Client: The target is a PE domain-containing protein from Actinomycetes. Its sequence is: MSQPMEDRTMTANQARTEFVATCNEIIEIELVLGFLDQAITNSLNTAEPVVALSNDKVAMHASNAFWQLLDLYREASNRCLDLYAARDYAHAVIVSASAGQSSTDTYVSNPTERITQ

The starting minibinder is: SLENLLKIIEMLADFVEESIDELDVDDLEIMFDRMNDTAEWLEEAIDRLELINERDGGDPDIEDMIEKAERLYDRVEEVIELLREEIERRRQ

Predicted structure:
């Protein structure tokens, strides 16, 4: 009954499923990162530097929407990095399973490619 | 992109350092907390990049990003120390 959570052995079929799922989530998170990039860049282009504010205004900037956007940007970046690592792990499992079955397996897709490009 | 985020963090570290003389102690403490959160995030990002690099078998682009993040971590720690010193100076 022990749960092999730390065993980390993933079947090739599981890895293919995880690879597709993580690639799909990467597409979504990269769109979010693009939005956050734009929002933060716009904020920087329109905000005065912290240096230009009187001291009693810096606390407002420190806790306002800019820092909240930066927190979100950092969190989304960490998730994206986790997804990249998960994608690469699943890919390595797929490749290793192929090597274990037949290490010299060769694809020939070019000669049978039909229809226009 | 991660590279753009690192550039933003570097700009923020420079802004904080340039602002130290103009901030009151309460704001200095807020910036100290923000910079410490940033340093912690950088450590986590570097760990994640190292894992990806290991799984990719070494990638020059990832190695370059790790180097940039490590330099930025050192820079952020430098600003944290400046903030700490100024907070102590103001409270004397």
């Amino acid at each position: 009954m022990s749960q092999p959570m730390e065993d980390r052995t993933m079947t090739a079929n599981q890895a293919r499923t995880e690879f597709v799922a993580t690639c799909n989530e990467i597409i979504e998170i990269e769109l979010v990162l693009g939005f956050l990039d734009q929002a933060i860049t716009n904020s920087l282009n329109t905000a005065e530097p912290v240096v230009a504010l009187s001291n009693d205004k810096v606390a407002m900037h420190a806790s306002n929407a800019f820092w909240q956007l930066l927190d979100l940007y950092r969190e989304a970046s960490n998730r994206c990095l986790d997804l990249y690592a998960a994608r690469d792990y699943a890919h390595a499992v797929i490749v290793s399973a192929s090597a274990g079955q037949s290490s010299t397996d060769t694809y020939v897709s070019n000669p049978t490619e039909r229809i226009t490009q | 992109s991660l590279e753009n985020l690192l550039k933003i963090i570097e700009m923020l570290a420079d802004f904080v350092e340039e602002s130290i003389d103009e901030l009151d102690v309460d704001d200095l403490e807020i910036m100290f907390d923000r910079m410490n959160d940033t340093a912690e995030w950088l450590e986590e990002a570097i760990d994640r990049l190292e894992l990806i690099n290991e799984r990719d078998g070494g990638d020059p682009d990832i190695e370059d990003m790790i180097e940039k993040a490590e330099r930025l971590y050192d820079r952020v720690e430098e600003v944290i120390e400046l903030l700490r010193e100024e907070i102590e100076r103001r409270r004397q």

All structures and binding outcomes here are computed predictions, not measurements.

Do the binder mutations Ser19Trp, Arg34Met and Arg55Val confer improved recognition of the target?

Consultant: Yes, predicted recognition improves greatly, and this variant becomes the incumbent. Met34 keeps arginine's packing against target Trp67 but gives up a salt bridge to target Asp71. Val55 loses a hydrogen bond to the target's Ala85 backbone, escapes the like charge of its Arg8, and rests against its Asp88 and Tyr89. Trp19 makes no lasting contact. Nonpolar methionine may suit the aromatic surface, but no mutation can be credited alone.

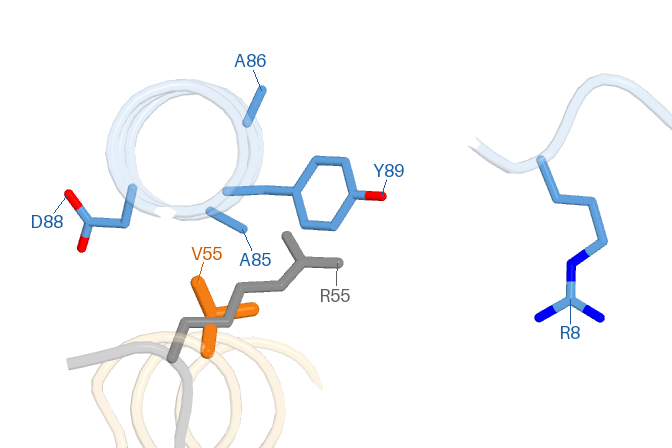
Arg55Val near target Arg8, Ala85, Asp88 and Tyr89, with the old side chain gray, the new orange and target residues blue. Dashes in these pictures mark polar contacts in a single prediction; a bond that most other predictions lack is treated as absent in the text.

Client: Quick sanity check on Ser1Val, Asp24Trp and Thr38Tyr: gain, loss, or wash?

Consultant: A large predicted loss, with no reliable placement on the target. In the incumbent, Ser1 makes backbone hydrogen bonds to target Asp37 and Tyr73, Asp24 pairs with target Lys57, and Thr38 hydrogen-bonds to target Arg74. Bulkier replacements may disrupt these polar links.

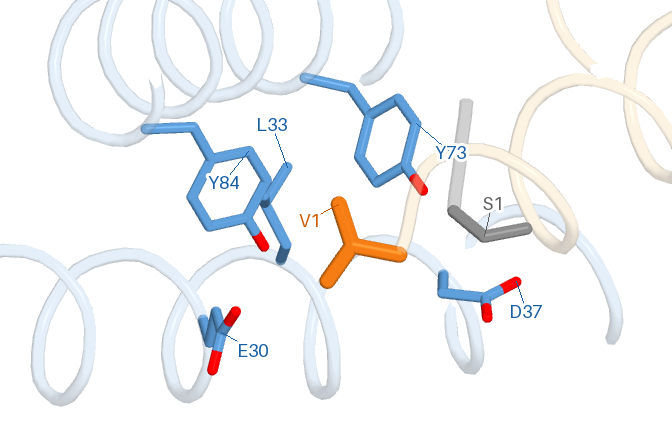
Ser1Val with target Leu33, Asp37 and Tyr73.

Client: State whether Asp27Ala, Met34Val, Arg48Ala and Asp56Gly are favourable or unfavourable for binding.

Consultant: Strongly unfavourable in the prediction, which settles on no clear complex. Binder Arg48 lies across target Asn78 and Leu81 and forms a salt bridge with target Asp82. Alanine can do neither, and the shorter Val34 may also fall short of target Trp67.

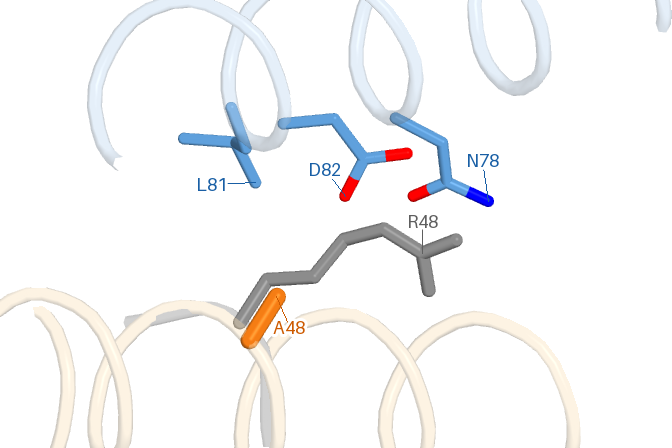
Arg48Ala laid onto the incumbent's pose, beside target Asn78, Leu81 and Asp82.

Client: Is binding better after Asn4Arg, Phe15Glu, Ile52Leu and Asp56Val, or not?

Consultant: Not. It is predicted to be much worse, with the binder's position uncertain. The variant replaces Asn4, which hydrogen-bonds to target Asp37, and Phe15, which leans on target Met60. The contacts cannot say which mutation is responsible.

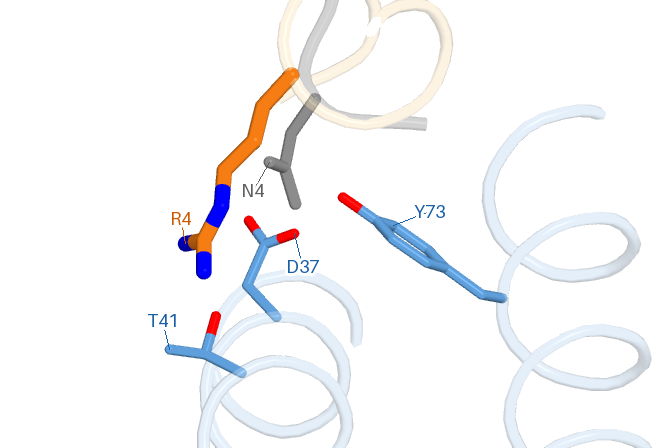
Asn4Arg laid onto the incumbent's pose, beside target Asp37, Thr41 and Tyr73.

Client: How do Ile8Val, Arg48Gln and Ile52Ala look for binding?

Consultant: Poor; predicted binding deteriorates sharply, and no convincing complex forms. Ile8 meets target Ile40, while Ile52 covers target Leu81, Tyr84 and Ala85. Trimming both probably sacrifices hydrophobic packing, and neutral Gln48 cannot keep the salt bridge.

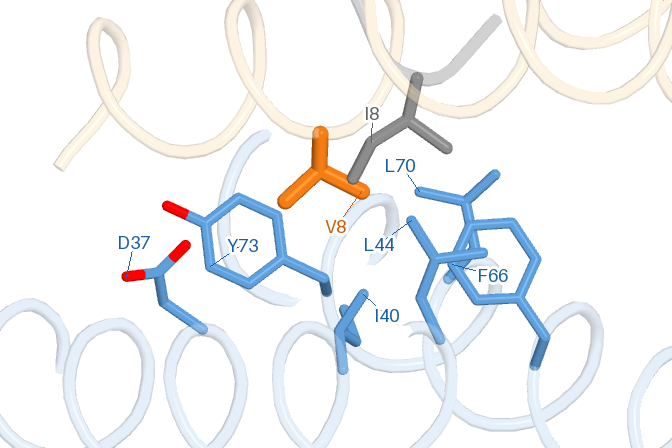
Ile8Val among target Ile40, Leu44, Phe66 and Leu70.

Client: Do Ile9His, Phe15Glu, Ile52Leu and Val55Arg improve recognition?

Consultant: Yes, predicted recognition improves, and this becomes the incumbent. His9 reaches target Leu70 and Arg74, where isoleucine had no stable partner. Leu52 exchanges target Leu81 for Arg114, and Arg55 restores the hydrogen bond to the target's Ala85 backbone. Glu15 leaves target Met60 and only grazes its Val50 and Val51. The binder shifts, and its Ser1 gains target Thr116 and Gln117. The added contacts may explain the gain, though no mutation is isolated. Glu15 and Leu52 are tolerated here, casting suspicion on their earlier companions, Asn4Arg and Asp56Val.

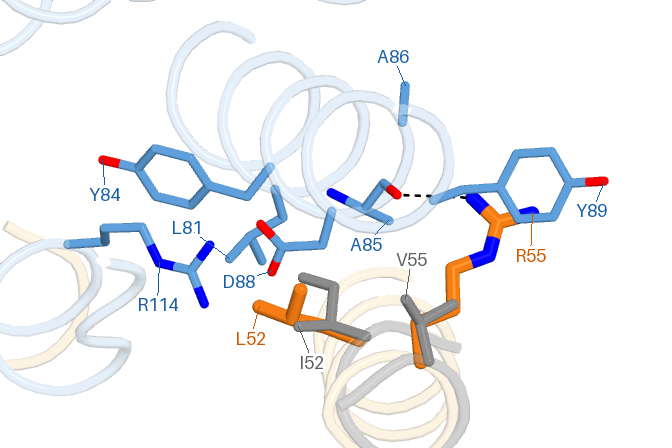
Ile52Leu and Val55Arg with target Tyr84, Ala85, Tyr89 and Arg114.

Client: His9Tyr, Asp27Tyr, Arg48Leu and Leu52Asp: gain, loss, or wash?

Consultant: A heavy predicted loss, without a dependable binding geometry. Leu48 cannot pair with target Asp82, and Asp52 puts a charge where leucine covered target Tyr84 and Ala85. Either could be costly; the replaced Asp27 merely brushes target Ala59.

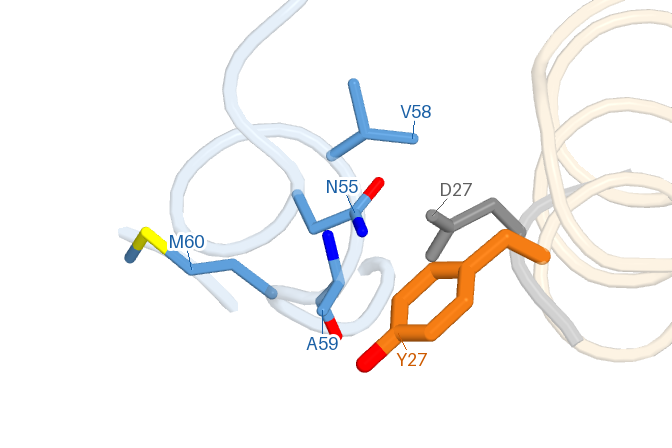
Asp27Tyr laid onto the incumbent's pose, near target Val58, Ala59 and Met60.

Client: Are Ile30Leu, Glu44Ile, Arg48Tyr and Asp59Glu favourable or unfavourable?

Consultant: Very unfavourable, as modelled, and the placement is unresolved. Ile44 cannot reproduce glutamate's hydrogen bond to target Asn78, and Tyr48 offers target Asp82 no positive charge. These seem likelier causes than the two conservative mutations.

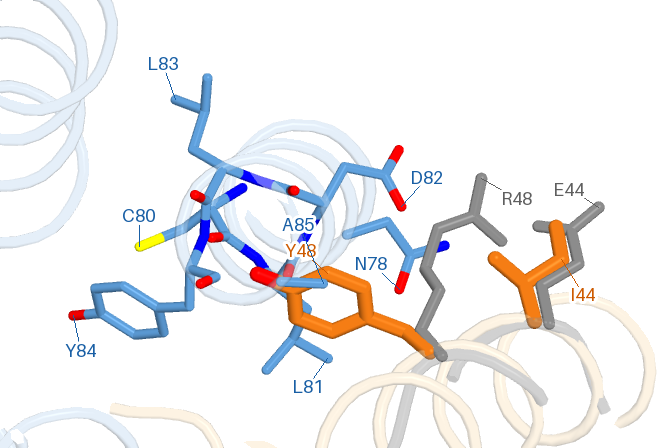
Arg48Tyr and Glu44Ile laid onto the incumbent's pose, beside target Asn78, Leu81 and Asp82.

Client: Is binding better after Trp41Gln, Glu44Gln and Asp61Asn?

Consultant: No, it is predicted to be far worse. In the incumbent, Trp41 lies against target Arg74 and, like Glu44, hydrogen-bonds to target Asn78, while Asp61 bonds to target Thr112. The variant docks differently, with both glutamines on target Phe35. Losing the broad indole ring may remove an anchor.

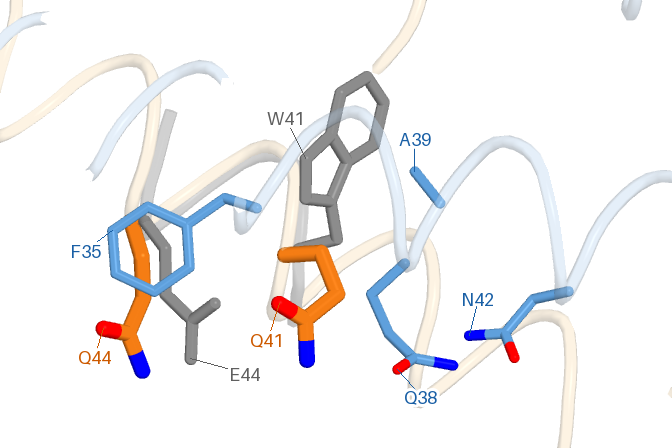
Trp41Gln and Glu44Gln near target Phe35, Gln38 and Ala39, with the incumbent overlaid on the variant's pose.

Client: How do Leu2Ala, Leu5Phe and Glu44Arg look?

Consultant: Poor; computed binding falls steeply and the binder sits differently. Leu2 had engaged target Ile115, and Leu5 target Tyr73 and Arg74; neither replacement holds a contact. Position 44, its charge reversed, moves from target Asn78 to Phe35. Leucine's size and shape may matter at both sites.

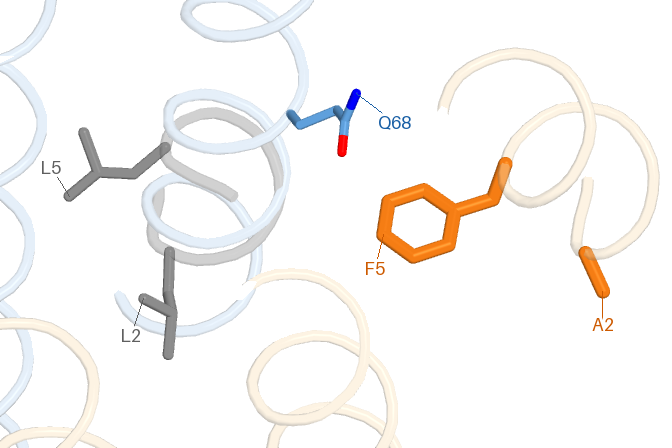
Leu5Phe and Leu2Ala with target Gln68, the two binders superimposed.

Client: Do Trp19Leu, Trp41Tyr and Ile62Met confer improved recognition?

Consultant: No, predicted recognition worsens greatly, in another binding arrangement. Position 19 loses its contact with target Val51, Tyr41 lands on target Phe35, Gln38 and Ala39, and position 62 trades target Pro111 for Arg79. A smaller aromatic may not substitute for Trp41, although the other mutations cloud that reading.

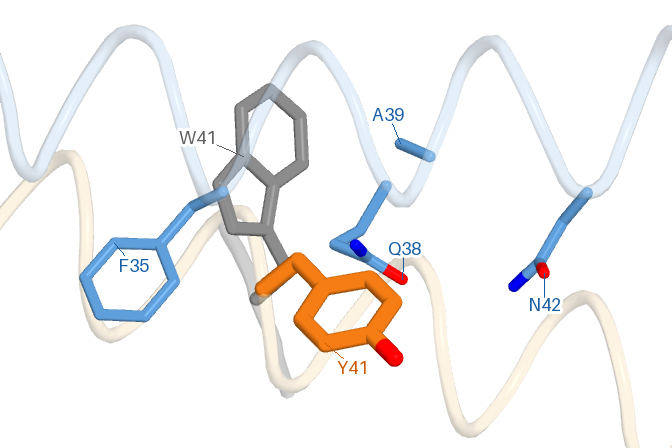
Trp41Tyr near target Phe35, Gln38 and Ala39, the two binders superimposed.

Client: Quick check on Glu15Pro, Glu22Arg, Ile30Leu and Arg55Ser: gain, loss, or wash?

Consultant: A large predicted loss. The binder reorients, and none of the new residues holds on to the target. Serine lacks the reach that takes Arg55 to target Ala85 and Tyr89, and proline may distort the binder's first helix.

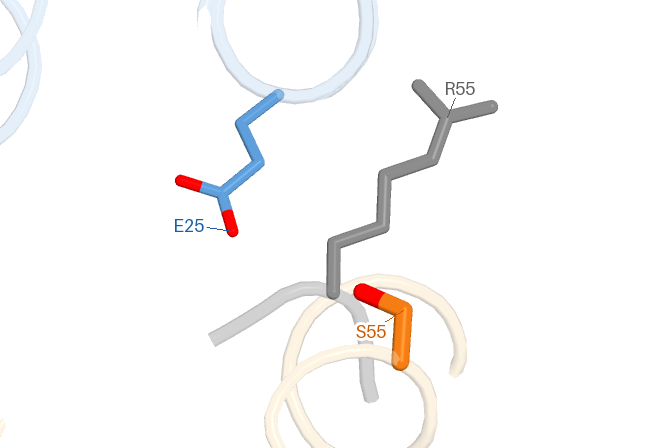
Arg55Ser with target Glu25, the two binders superimposed.

Client: State whether Ile30Glu, Trp41Tyr and Arg55Asp are favourable or unfavourable.

Consultant: Strongly unfavourable, by prediction. The binder shifts, Tyr41 and Asp55 lose their predecessors' contacts, and Glu44 lets go of target Asn78. Binder Ser1 also releases target Thr116 and Gln117. Altering two contact points on the second helix together may loosen the wider interface.

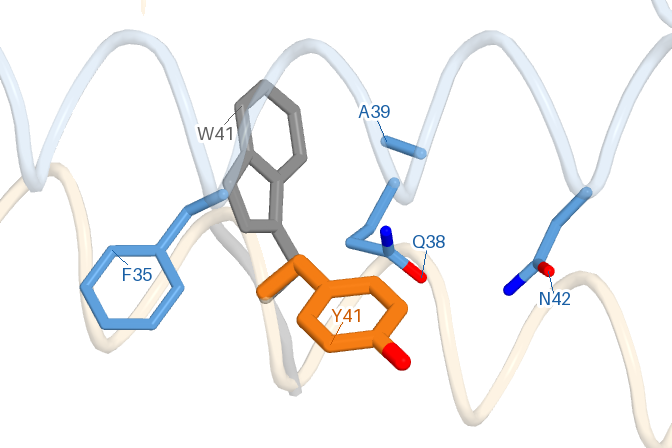
Trp41Tyr with target Phe35, Gln38 and Asn42, the two binders superimposed.

Client: Is binding better after Ile20Ala, Ile30Glu and Asp56Val, or not?

Consultant: Not. Expected binding is much worse, in a different orientation where the new residues only skim the target. Asp56 had formed a salt bridge with target Arg114, which valine cannot. Both isoleucines had little or no target contact, so the interface does not explain any part they play.

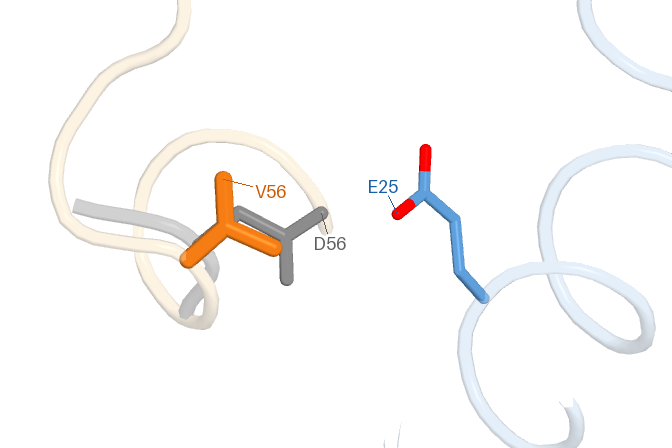
Asp56Val with target Glu25, the two binders superimposed.

Client: How do Leu12Asp, Met34Trp, Arg48Ala and Asp56Ser look for binding?

Consultant: Poor; modelled binding deteriorates severely. Asp12 brings a charge where leucine nestled against target Phe66 and Trp67, and the salt bridges to target Asp82 and Arg114 disappear. The binder relocates, with Trp34 against target Asn42, Ser43, Thr46 and Ala65, which apparently does not compensate.

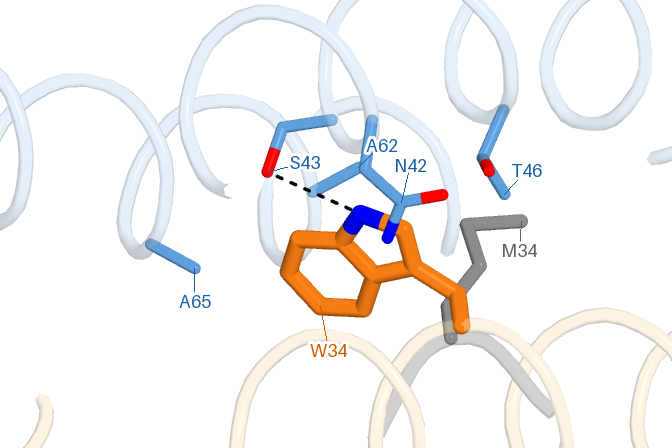
Met34Trp near target Asn42, Ser43, Thr46 and Ala65, the two binders superimposed.

Client: Do Glu44Tyr, Leu52Glu, Arg55Thr and Asp56Trp improve recognition?

Consultant: No, predicted recognition worsens. Tyr44 hydrogen-bonds to target Asp82 and Trp56 to target Asp88, but Glu52 exchanges leucine's packing for a like charge near that same Asp88. Thr55 drops the bond to the target's Ala85 backbone, and the salt bridge to its Arg114 goes too. These losses plausibly outweigh the new bonds.

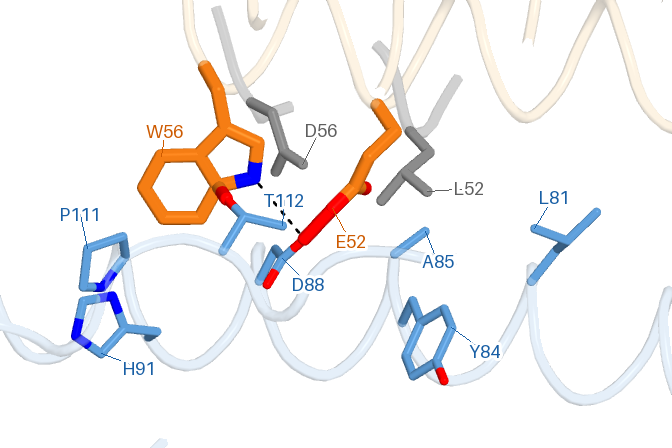
Leu52Glu and Asp56Trp with target Tyr84, Ala85 and Asp88.

Client: Which design ranks best overall?

Consultant: The incumbent carrying Ile9His, Phe15Glu, Ser19Trp, Arg34Met and Ile52Leu, with Arg55 as in the starting sequence. It is predicted to bind far better than the start, through a confidently modelled interface. Its sequence is: SLENLLKIHEMLADEVEEWIDELDVDDLEIMFDMMNDTAEWLEEAIDRLELLNERDGGDPDIEDMIEKAERLYDRVEEVIELLREEIERRRQ

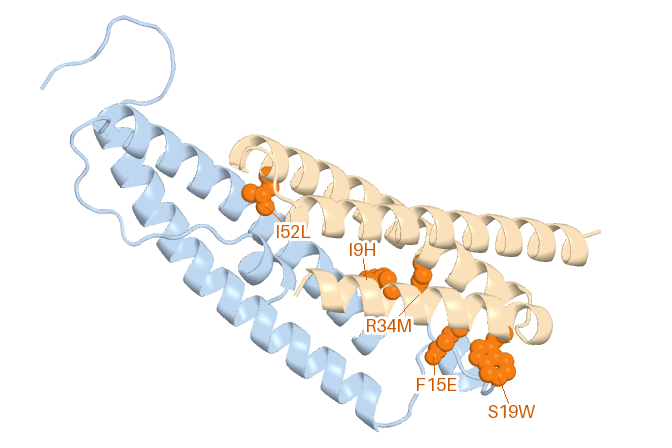
The whole final complex, target pale blue and binder pale orange, with side chains that differ from the start as orange spheres.

Client: What does this target want from a binder?

Consultant: Because the mutations come in groups, each preference is an inference. On the binder's first helix, the predictions favour aliphatic side chains: Leu2 on target Ile115, Leu5 on target Tyr73, Ile8 on target Leu44, and Leu12 on target Phe66 and Trp67. His9 adds packing against target Leu70 and Arg74.

On the second helix, they favour nonpolar Met34 against target Trp67, a large aromatic Trp41 against target Arg74, and hydrogen bonds from Trp41 and Glu44 to target Asn78. Further along, they favour positive Arg48 opposite target Asp82, a hydrophobic residue at 52 over target Tyr84 and Ala85, and negative Asp56 opposite target Arg114. Arg55 reaches the target's backbone, though valine there also appears in an improved variant.

They disfavour acidic residues at binder positions 12 and 52, smaller replacements for Trp41, and proline within the first helix. Every variant that gives up binder Arg48 is predicted to bind far worse.